Researcher: The target is a cupin domain-containing protein from Halorubrum: MSDTDHAGPVVKRGEDVSYEPVDAAEGLSKGVLVDESDGAPTFAMRRFELAPGAAVPRHTNAVEHEQYVLAGEYVVGIGDEEHAVSAGDALLIPAGVEHWYRNAGDEAGAFICAVPNGDDAIELVE

The starting binder is a nanobody: QVQLQESGGGVVGPGGSLRLACAFSGRTSDIIYLAWFRQTPGEERDFVAAITSYSDGTSYGDFVEGRFTITRDNAKNTVNLQMNFLKPEDTADYYCAAIVRRNIFRFETYWGQGTQVTVSS

Here is the predicted structure of the unmutated complex.
Amino acid sequence: MSDTDHAGPVVKRGEDVSYEPVDAAEGLSKGVLVDESDGAPTFAMRRFELAPGAAVPRHTNAVEHEQYVLAGEYVVGIGDEEHAVSAGDALLIPAGVEHWYRNAGDEAGAFICAVPNGDDAIELVE
Amino acid sequence: QVQLQESGGGVVGPGGSLRLACAFSGRTSDIIYLAWFRQTPGEERDFVAAITSYSDGTSYGDFVEGRFTITRDNAKNTVNLQMNFLKPEDTADYYCAAIVRRNIFRFETYWGQGTQVTVSS
Repeated sequence: MSDTDHAGPVVKRGEDVSYEPVDAAEGLSKGVLVDESDGAPTFAMRRFELAPGAAVPRHTNAVEHEQYVLAGEYVVGIGDEEHAVSAGDALLIPAGVEHWYRNAGDEAGAFICAVPNGDDAIELVE
Repeated sequence: QVQLQESGGGVVGPGGSLRLACAFSGRTSDIIYLAWFRQTPGEERDFVAAITSYSDGTSYGDFVEGRFTITRDNAKNTVNLQMNFLKPEDTADYYCAAIVRRNIFRFETYWGQGTQVTVSS
């Protein structure tokens, strides 16, 4: 009862995070770290994995995404620009801006993604 | 640690087909992706195909153009690459790989020894 009332502090262990494929994007898997179900009222934090050769198609989202690259080297298209990114880089994908990912290397990639609570649905372009 | 052994390479004429197989063993529960790569001497390794170990999510290199299919058989601990409509440009050493998540910052890749595919014109 009391342990389900409003969020207290939460620590989730990395080995306990479940990853699910993202249907709109082969080679992309999503792990929810903390979100509204844990009592986070403002934004969710997710970790994404990019398989070798992953190609996330061009799309937009209704909300902005802030990202931090944890592992790998891959390319992100944002609007009309392409950016090679690697571990330690940070990105802002503004709401409504077309973007895509390509991991052409032989290693997997990973990034943290923070997103405001609300509709973050992937809207494919084309 | 994961051990991988490729088989099925050989010589084939243009337009032909080959089926590569890769047997994997060891600590296989940690594998998140299984993949095929290829390499010609003096060139960088090229991505061919990948499949997630826990679902049927697949991805392919652009040059594949629908000609190859990656599949896995969890009962046999194998991952296979069906290659159709082979071209001379597909001539290469083909390597099987298993990717393991070590922690949130690090992946580790285990490689097979390779199997040669030669498409003679």

Where does it sit?

Modeller: Across a patch of target strands and loops. Numbering each chain sequentially, with no antibody scheme, the binder's CDR3 meets target R47, E49, L70, A71 and A108 to A110. Its CDR1 and framework lie around target A51, P52 and D106, while CDR2 reaches target P21 and S29. All structures and binding outcomes here are computed predictions, with nothing measured experimentally.

Researcher: Binder R101 forms a salt bridge with target E49, rests against Y19 and lies near the like-charged R47. True or false: R101Y changes binding very little from our baseline, the starting design.

Modeller: False; predicted binding deteriorates sharply, and no reliable pose emerges. Losing the positive charge that pairs with target E49 is the likely cause. R101 stays.

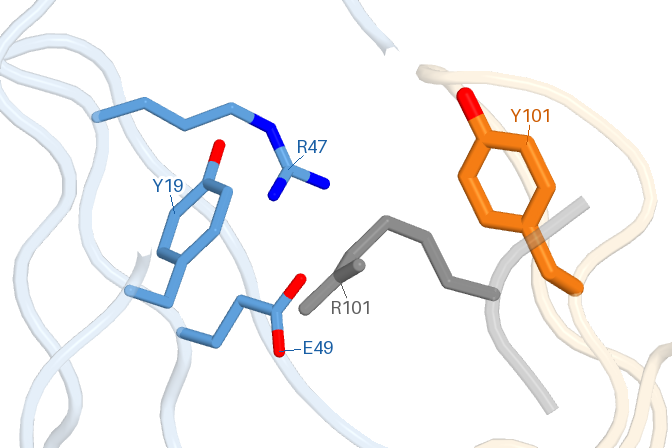
R101Y, with the old side chain gray, the new one orange, and target Y19, R47 and E49 blue. Here and below, any dashes link polar atoms that lie close in one sampled model; the text counts only contacts that most of the models share.

Researcher: Binder A50 and S59 graze the target's P52 region, and R101 pairs with target E49. Is A50P+S59R+R101Q neutral for binding?

Modeller: No, it's predicted to be very detrimental, so the baseline stands. The pose is again uncertain. Glutamine cannot supply the salt bridge, though the other mutations may share the blame.

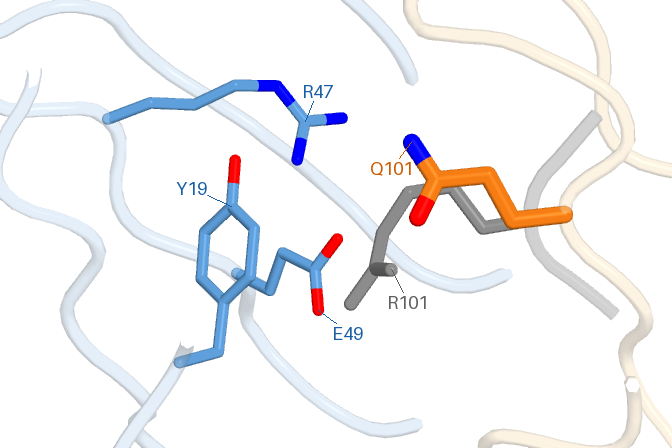
R101Q near target Y19, R47 and E49, with the variant laid onto the earlier design's pose.

Researcher: Binder I104 lies against target R47 and makes a backbone hydrogen bond to it. How does I104L compare with the baseline in affinity?

Modeller: It matches it closely in the predictions. Leucine keeps both interactions, as seems reasonable for a hydrophobic side chain of the same size. It isn't carried forward.

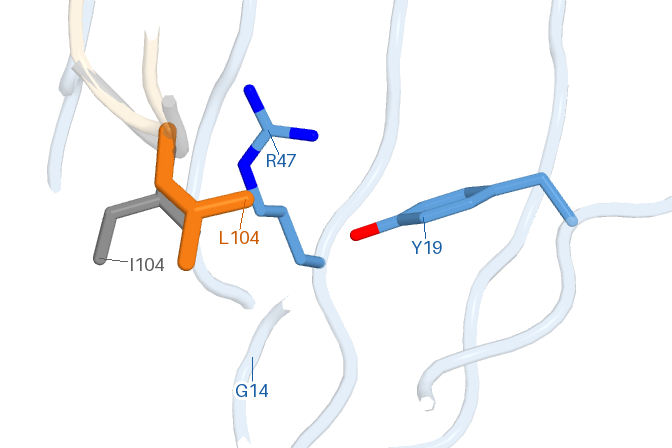
I104L with target G14, Y19 and R47.

Researcher: True or false: I104F, at that same contact with target R47, changes binding very little.

Modeller: False; predicted binding improves. Phenylalanine keeps both interactions and also reaches target G14, although binder R101 loses contact with target Y19. The larger ring probably covers surface that isoleucine and leucine miss. This becomes the baseline.

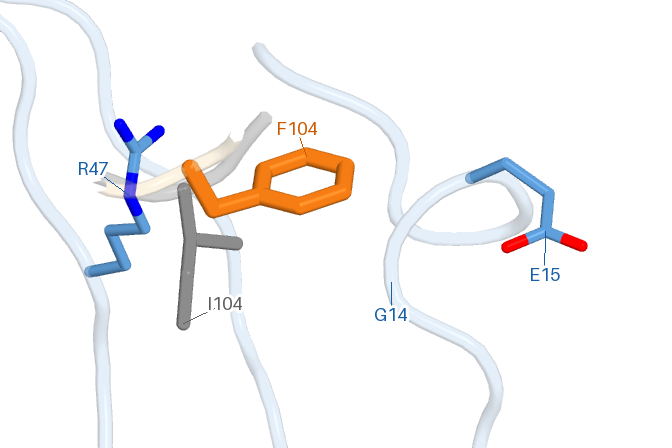
I104F with target G14, E15 and R47.

Researcher: Binder Y33 contacts target A51, P52 and A108, while G57 skims target P21 and R106 skims target A71. Is Y33F+G57R+R106Y neutral?

Modeller: Yes, it's predicted to be, and the baseline stays. F33 adds target L50, R57 leans on target P21 and forms a salt bridge with D23, and Y106 remains peripheral. The added contacts bring no net gain, perhaps because the mutations offset one another.

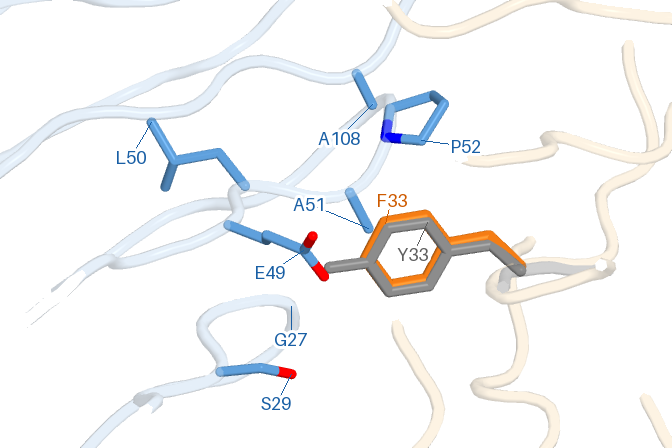
Y33F with target residues including L50, A51, P52 and A108.

Researcher: Binder T58 only brushes target E26 and G27. How does T58K compare with the baseline?

Modeller: Its modelled affinity is about the same, so T58 stays. Lysine makes equally faint contact, with no salt bridge to target E26, which may be why its charge adds nothing.

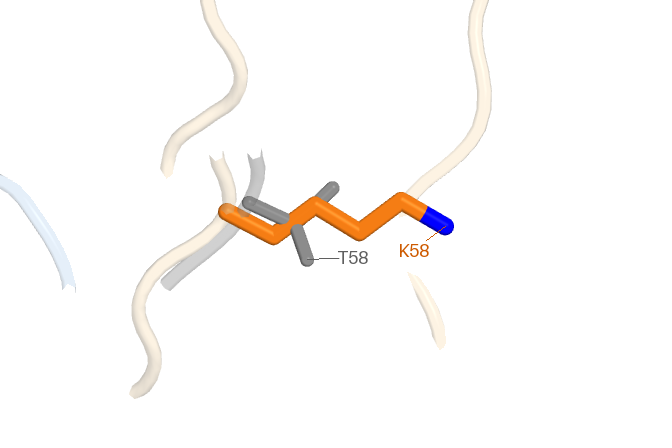
T58K, with no target residue close enough to draw.

Researcher: Binder T52 grazes target S29, Y54 contacts target Y19 and hydrogen-bonds to S29, and R101 pairs with target E49. True or false: T52I+Y54W+R101H changes binding very little.

Modeller: False; computed binding deteriorates, and the design is dropped. W54 spreads over target Y19, E20, P21 and S29 but loses the hydrogen bond, while I52 makes only light contact. H101 and binder Y33 hydrogen-bond to target E49, and the salt bridge is gone. Binder F37 loses target P52, and F104 trades target G14 for L70. The missing charge is a plausible cause, but it isn't isolated.

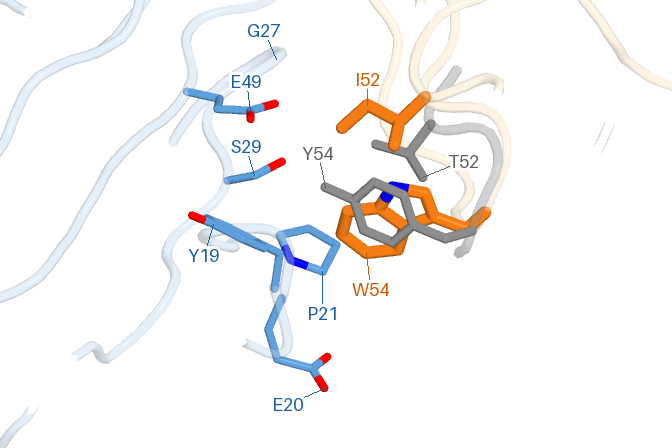
Y54W and T52I with target residues including Y19, P21, G27 and S29.

Researcher: Binder I32 brushes target E49, Y33 sits against target A51, P52 and A108, and N103 has no lasting contact. Is I32V+Y33F+N103T neutral?

Modeller: No, it's predicted to be beneficial, and all three mutations join the baseline. F33 contacts target E49, L50, A51 and A108, while V32 stays marginal and T103 unengaged. Removing the hydroxyl may let the ring settle better, but Y33F also appeared in a neutral combination, so the credit belongs to the set.

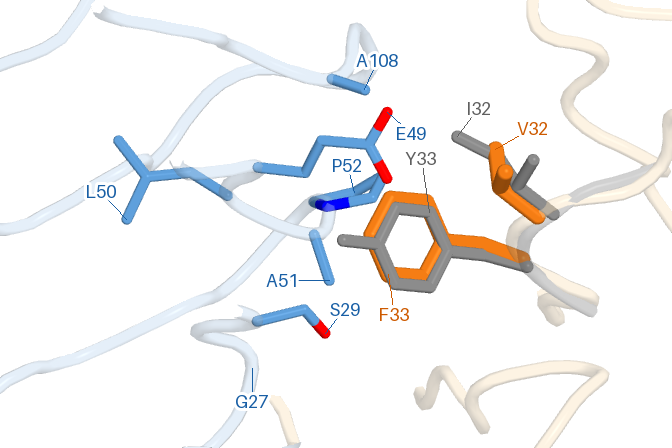
Y33F and I32V with target residues including E49, L50, A51 and A108.

Researcher: Around target P52, binder A50 makes light contact, S59 hydrogen-bonds to its backbone, and I99 rests against it. How does A50F+S59Y+I99M compare with the baseline?

Modeller: It falls far short in predicted affinity and is discarded. Both new rings contact target E26 and A54, and M99 keeps target P52. However, the S59 hydrogen bond disappears and the pose shifts, separating binder Y54, F104 and F107 from target Y19, G14 and G109, respectively. The combined bulk probably pushes the binder out of place.

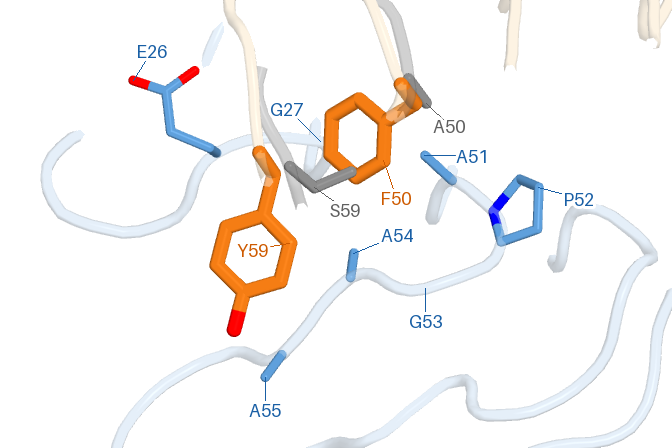
S59Y and A50F with target residues including E26, G27, P52 and A54.

Researcher: Binder F33 covers target E49, L50, A51 and A108. True or false: F33L changes binding very little.

Modeller: False; binding is expected to weaken. Leucine retains only target A51, suggesting that it takes a broad ring to span this patch. F33 stays.

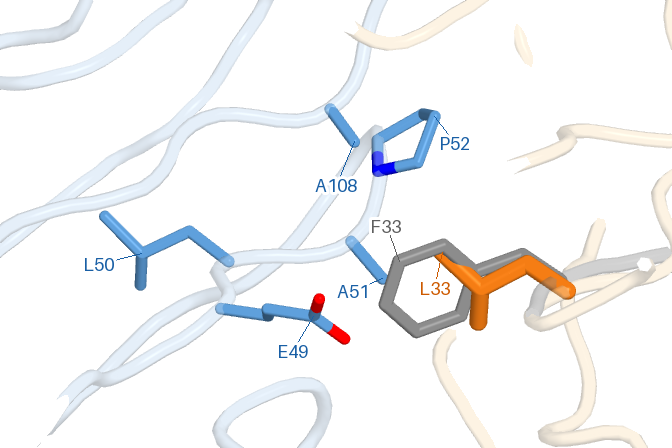
F33L with target E49, L50, A51, P52 and A108.

Researcher: Binder R106 just skims target A71. Is R106F neutral?

Modeller: No, it's predicted to be detrimental, so R106 stays. Phenylalanine skims the same residue, and the contacts don't explain the loss.

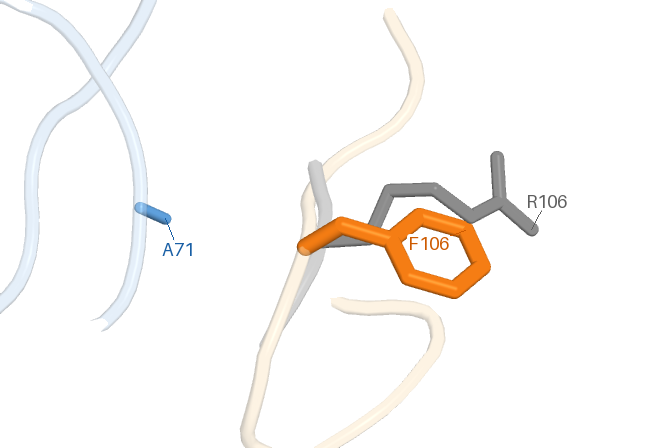
R106F with target A71.

Researcher: How does R106V, at that same glancing contact, compare with the baseline?

Modeller: It matches it closely in computed affinity and isn't adopted. Valine makes no persistent contact, which suggests that arginine's touch on target A71 contributes little.

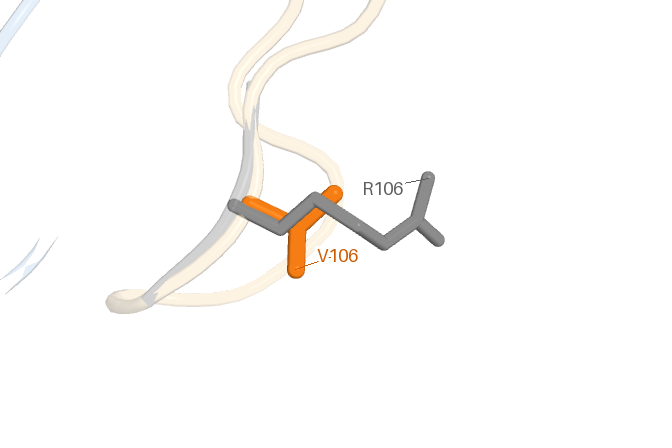
R106V, with no target residue near enough to show.

Researcher: Binder S55 rests on target P21, T58 brushes target E26 and G27, and R106 skims target A71. True or false: S55L+T58N+R106W changes binding very little.

Modeller: False; predicted binding deteriorates greatly, and the baseline holds. L55 loses target P21 and binder Y54 loses target Y19, while N58 and W106 stay marginal. A disturbed CDR2 may be responsible, though tryptophan could contribute, given the result for R106F.

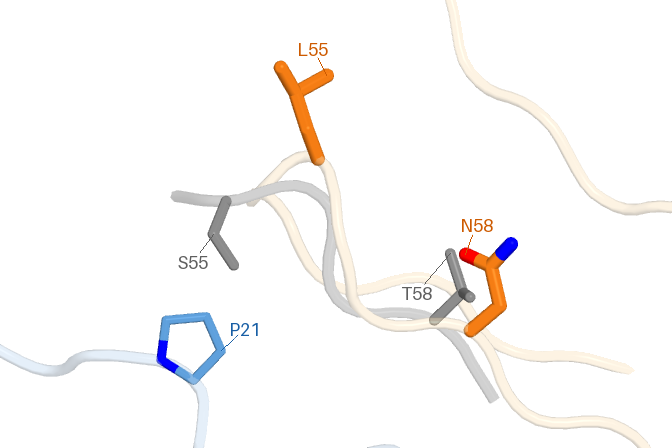
T58N and S55L with target P21.

Researcher: In the present baseline, binder R101 still pairs with target E49 near R47. Is R101Y neutral in this setting?

Modeller: No, it's again predicted to be very detrimental. Tyrosine hydrogen-bonds to target R47, but the salt bridge is lost. Binder F104 loses its backbone hydrogen bond and exchanges target G14 for L70, and F107 loses target E49. Arginine seems to hold the surrounding CDR3 in place, and it stays.

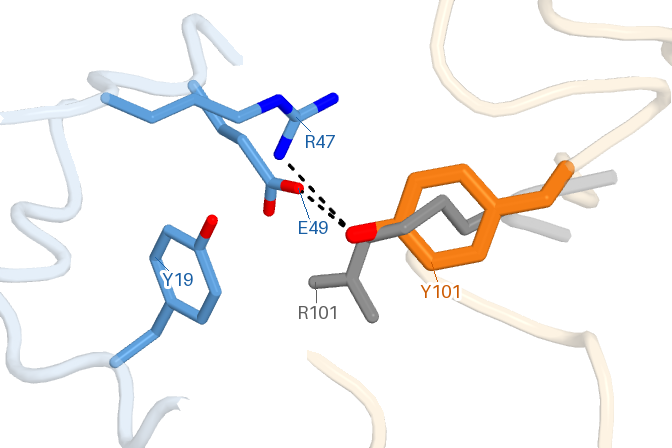
R101Y with target Y19, R47 and E49.

Researcher: Binder T52 only grazes target S29. How does T52M compare with the baseline?

Modeller: It outperforms it in predicted affinity and becomes the baseline. Methionine lies against target P21, G27, L28 and S29. Its long, flexible side chain probably fills space that the shorter, branched threonine and isoleucine leave open.

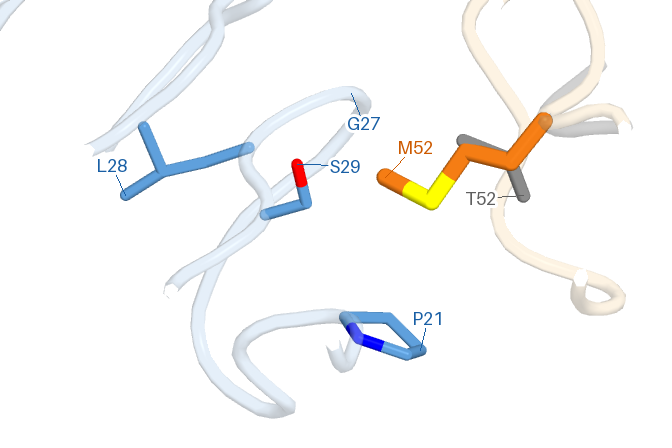
T52M with target P21, G27, L28 and S29.

Researcher: Which design is best overall?

Modeller: The one carrying I32V+Y33F+T52M+N103T+I104F, which has a confidently modelled interface and is predicted to bind far better than the start: QVQLQESGGGVVGPGGSLRLACAFSGRTSDIVFLAWFRQTPGEERDFVAAIMSYSDGTSYGDFVEGRFTITRDNAKNTVNLQMNFLKPEDTADYYCAAIVRRTFFRFETYWGQGTQVTVSS

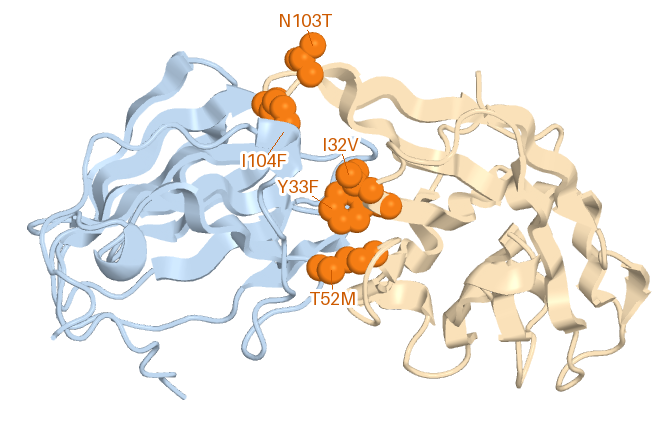
The whole final complex, with the target pale blue, the binder pale orange, and side chains that differ from the start as orange spheres.

Researcher: What does this target want from a binder?

Modeller: The predictions favor arginine at binder position 101, paired with target E49, and hydrophobic side chains with enough reach: an aromatic ring at 33 over target E49 to A51 and A108, phenylalanine at 104 against target G14 and R47, and methionine at 52 along target G27 to S29.

In support, binder F37, F47 and I99 surround target P52, while F105 and F107 cover target L70, A71 and A108 to A110. Binder Y54, the T58 backbone and S59 hydrogen-bond to target S29, G27 and P52, respectively.

The predictions argue against replacing R101, shrinking F33 to leucine or putting phenylalanine at binder position 106. Added bulk at binder positions 50, 55 and 59 also looks risky, though that evidence comes only from combined mutations. They favor filling nearby space while preserving the salt bridge, the hydrogen bonds and the pose.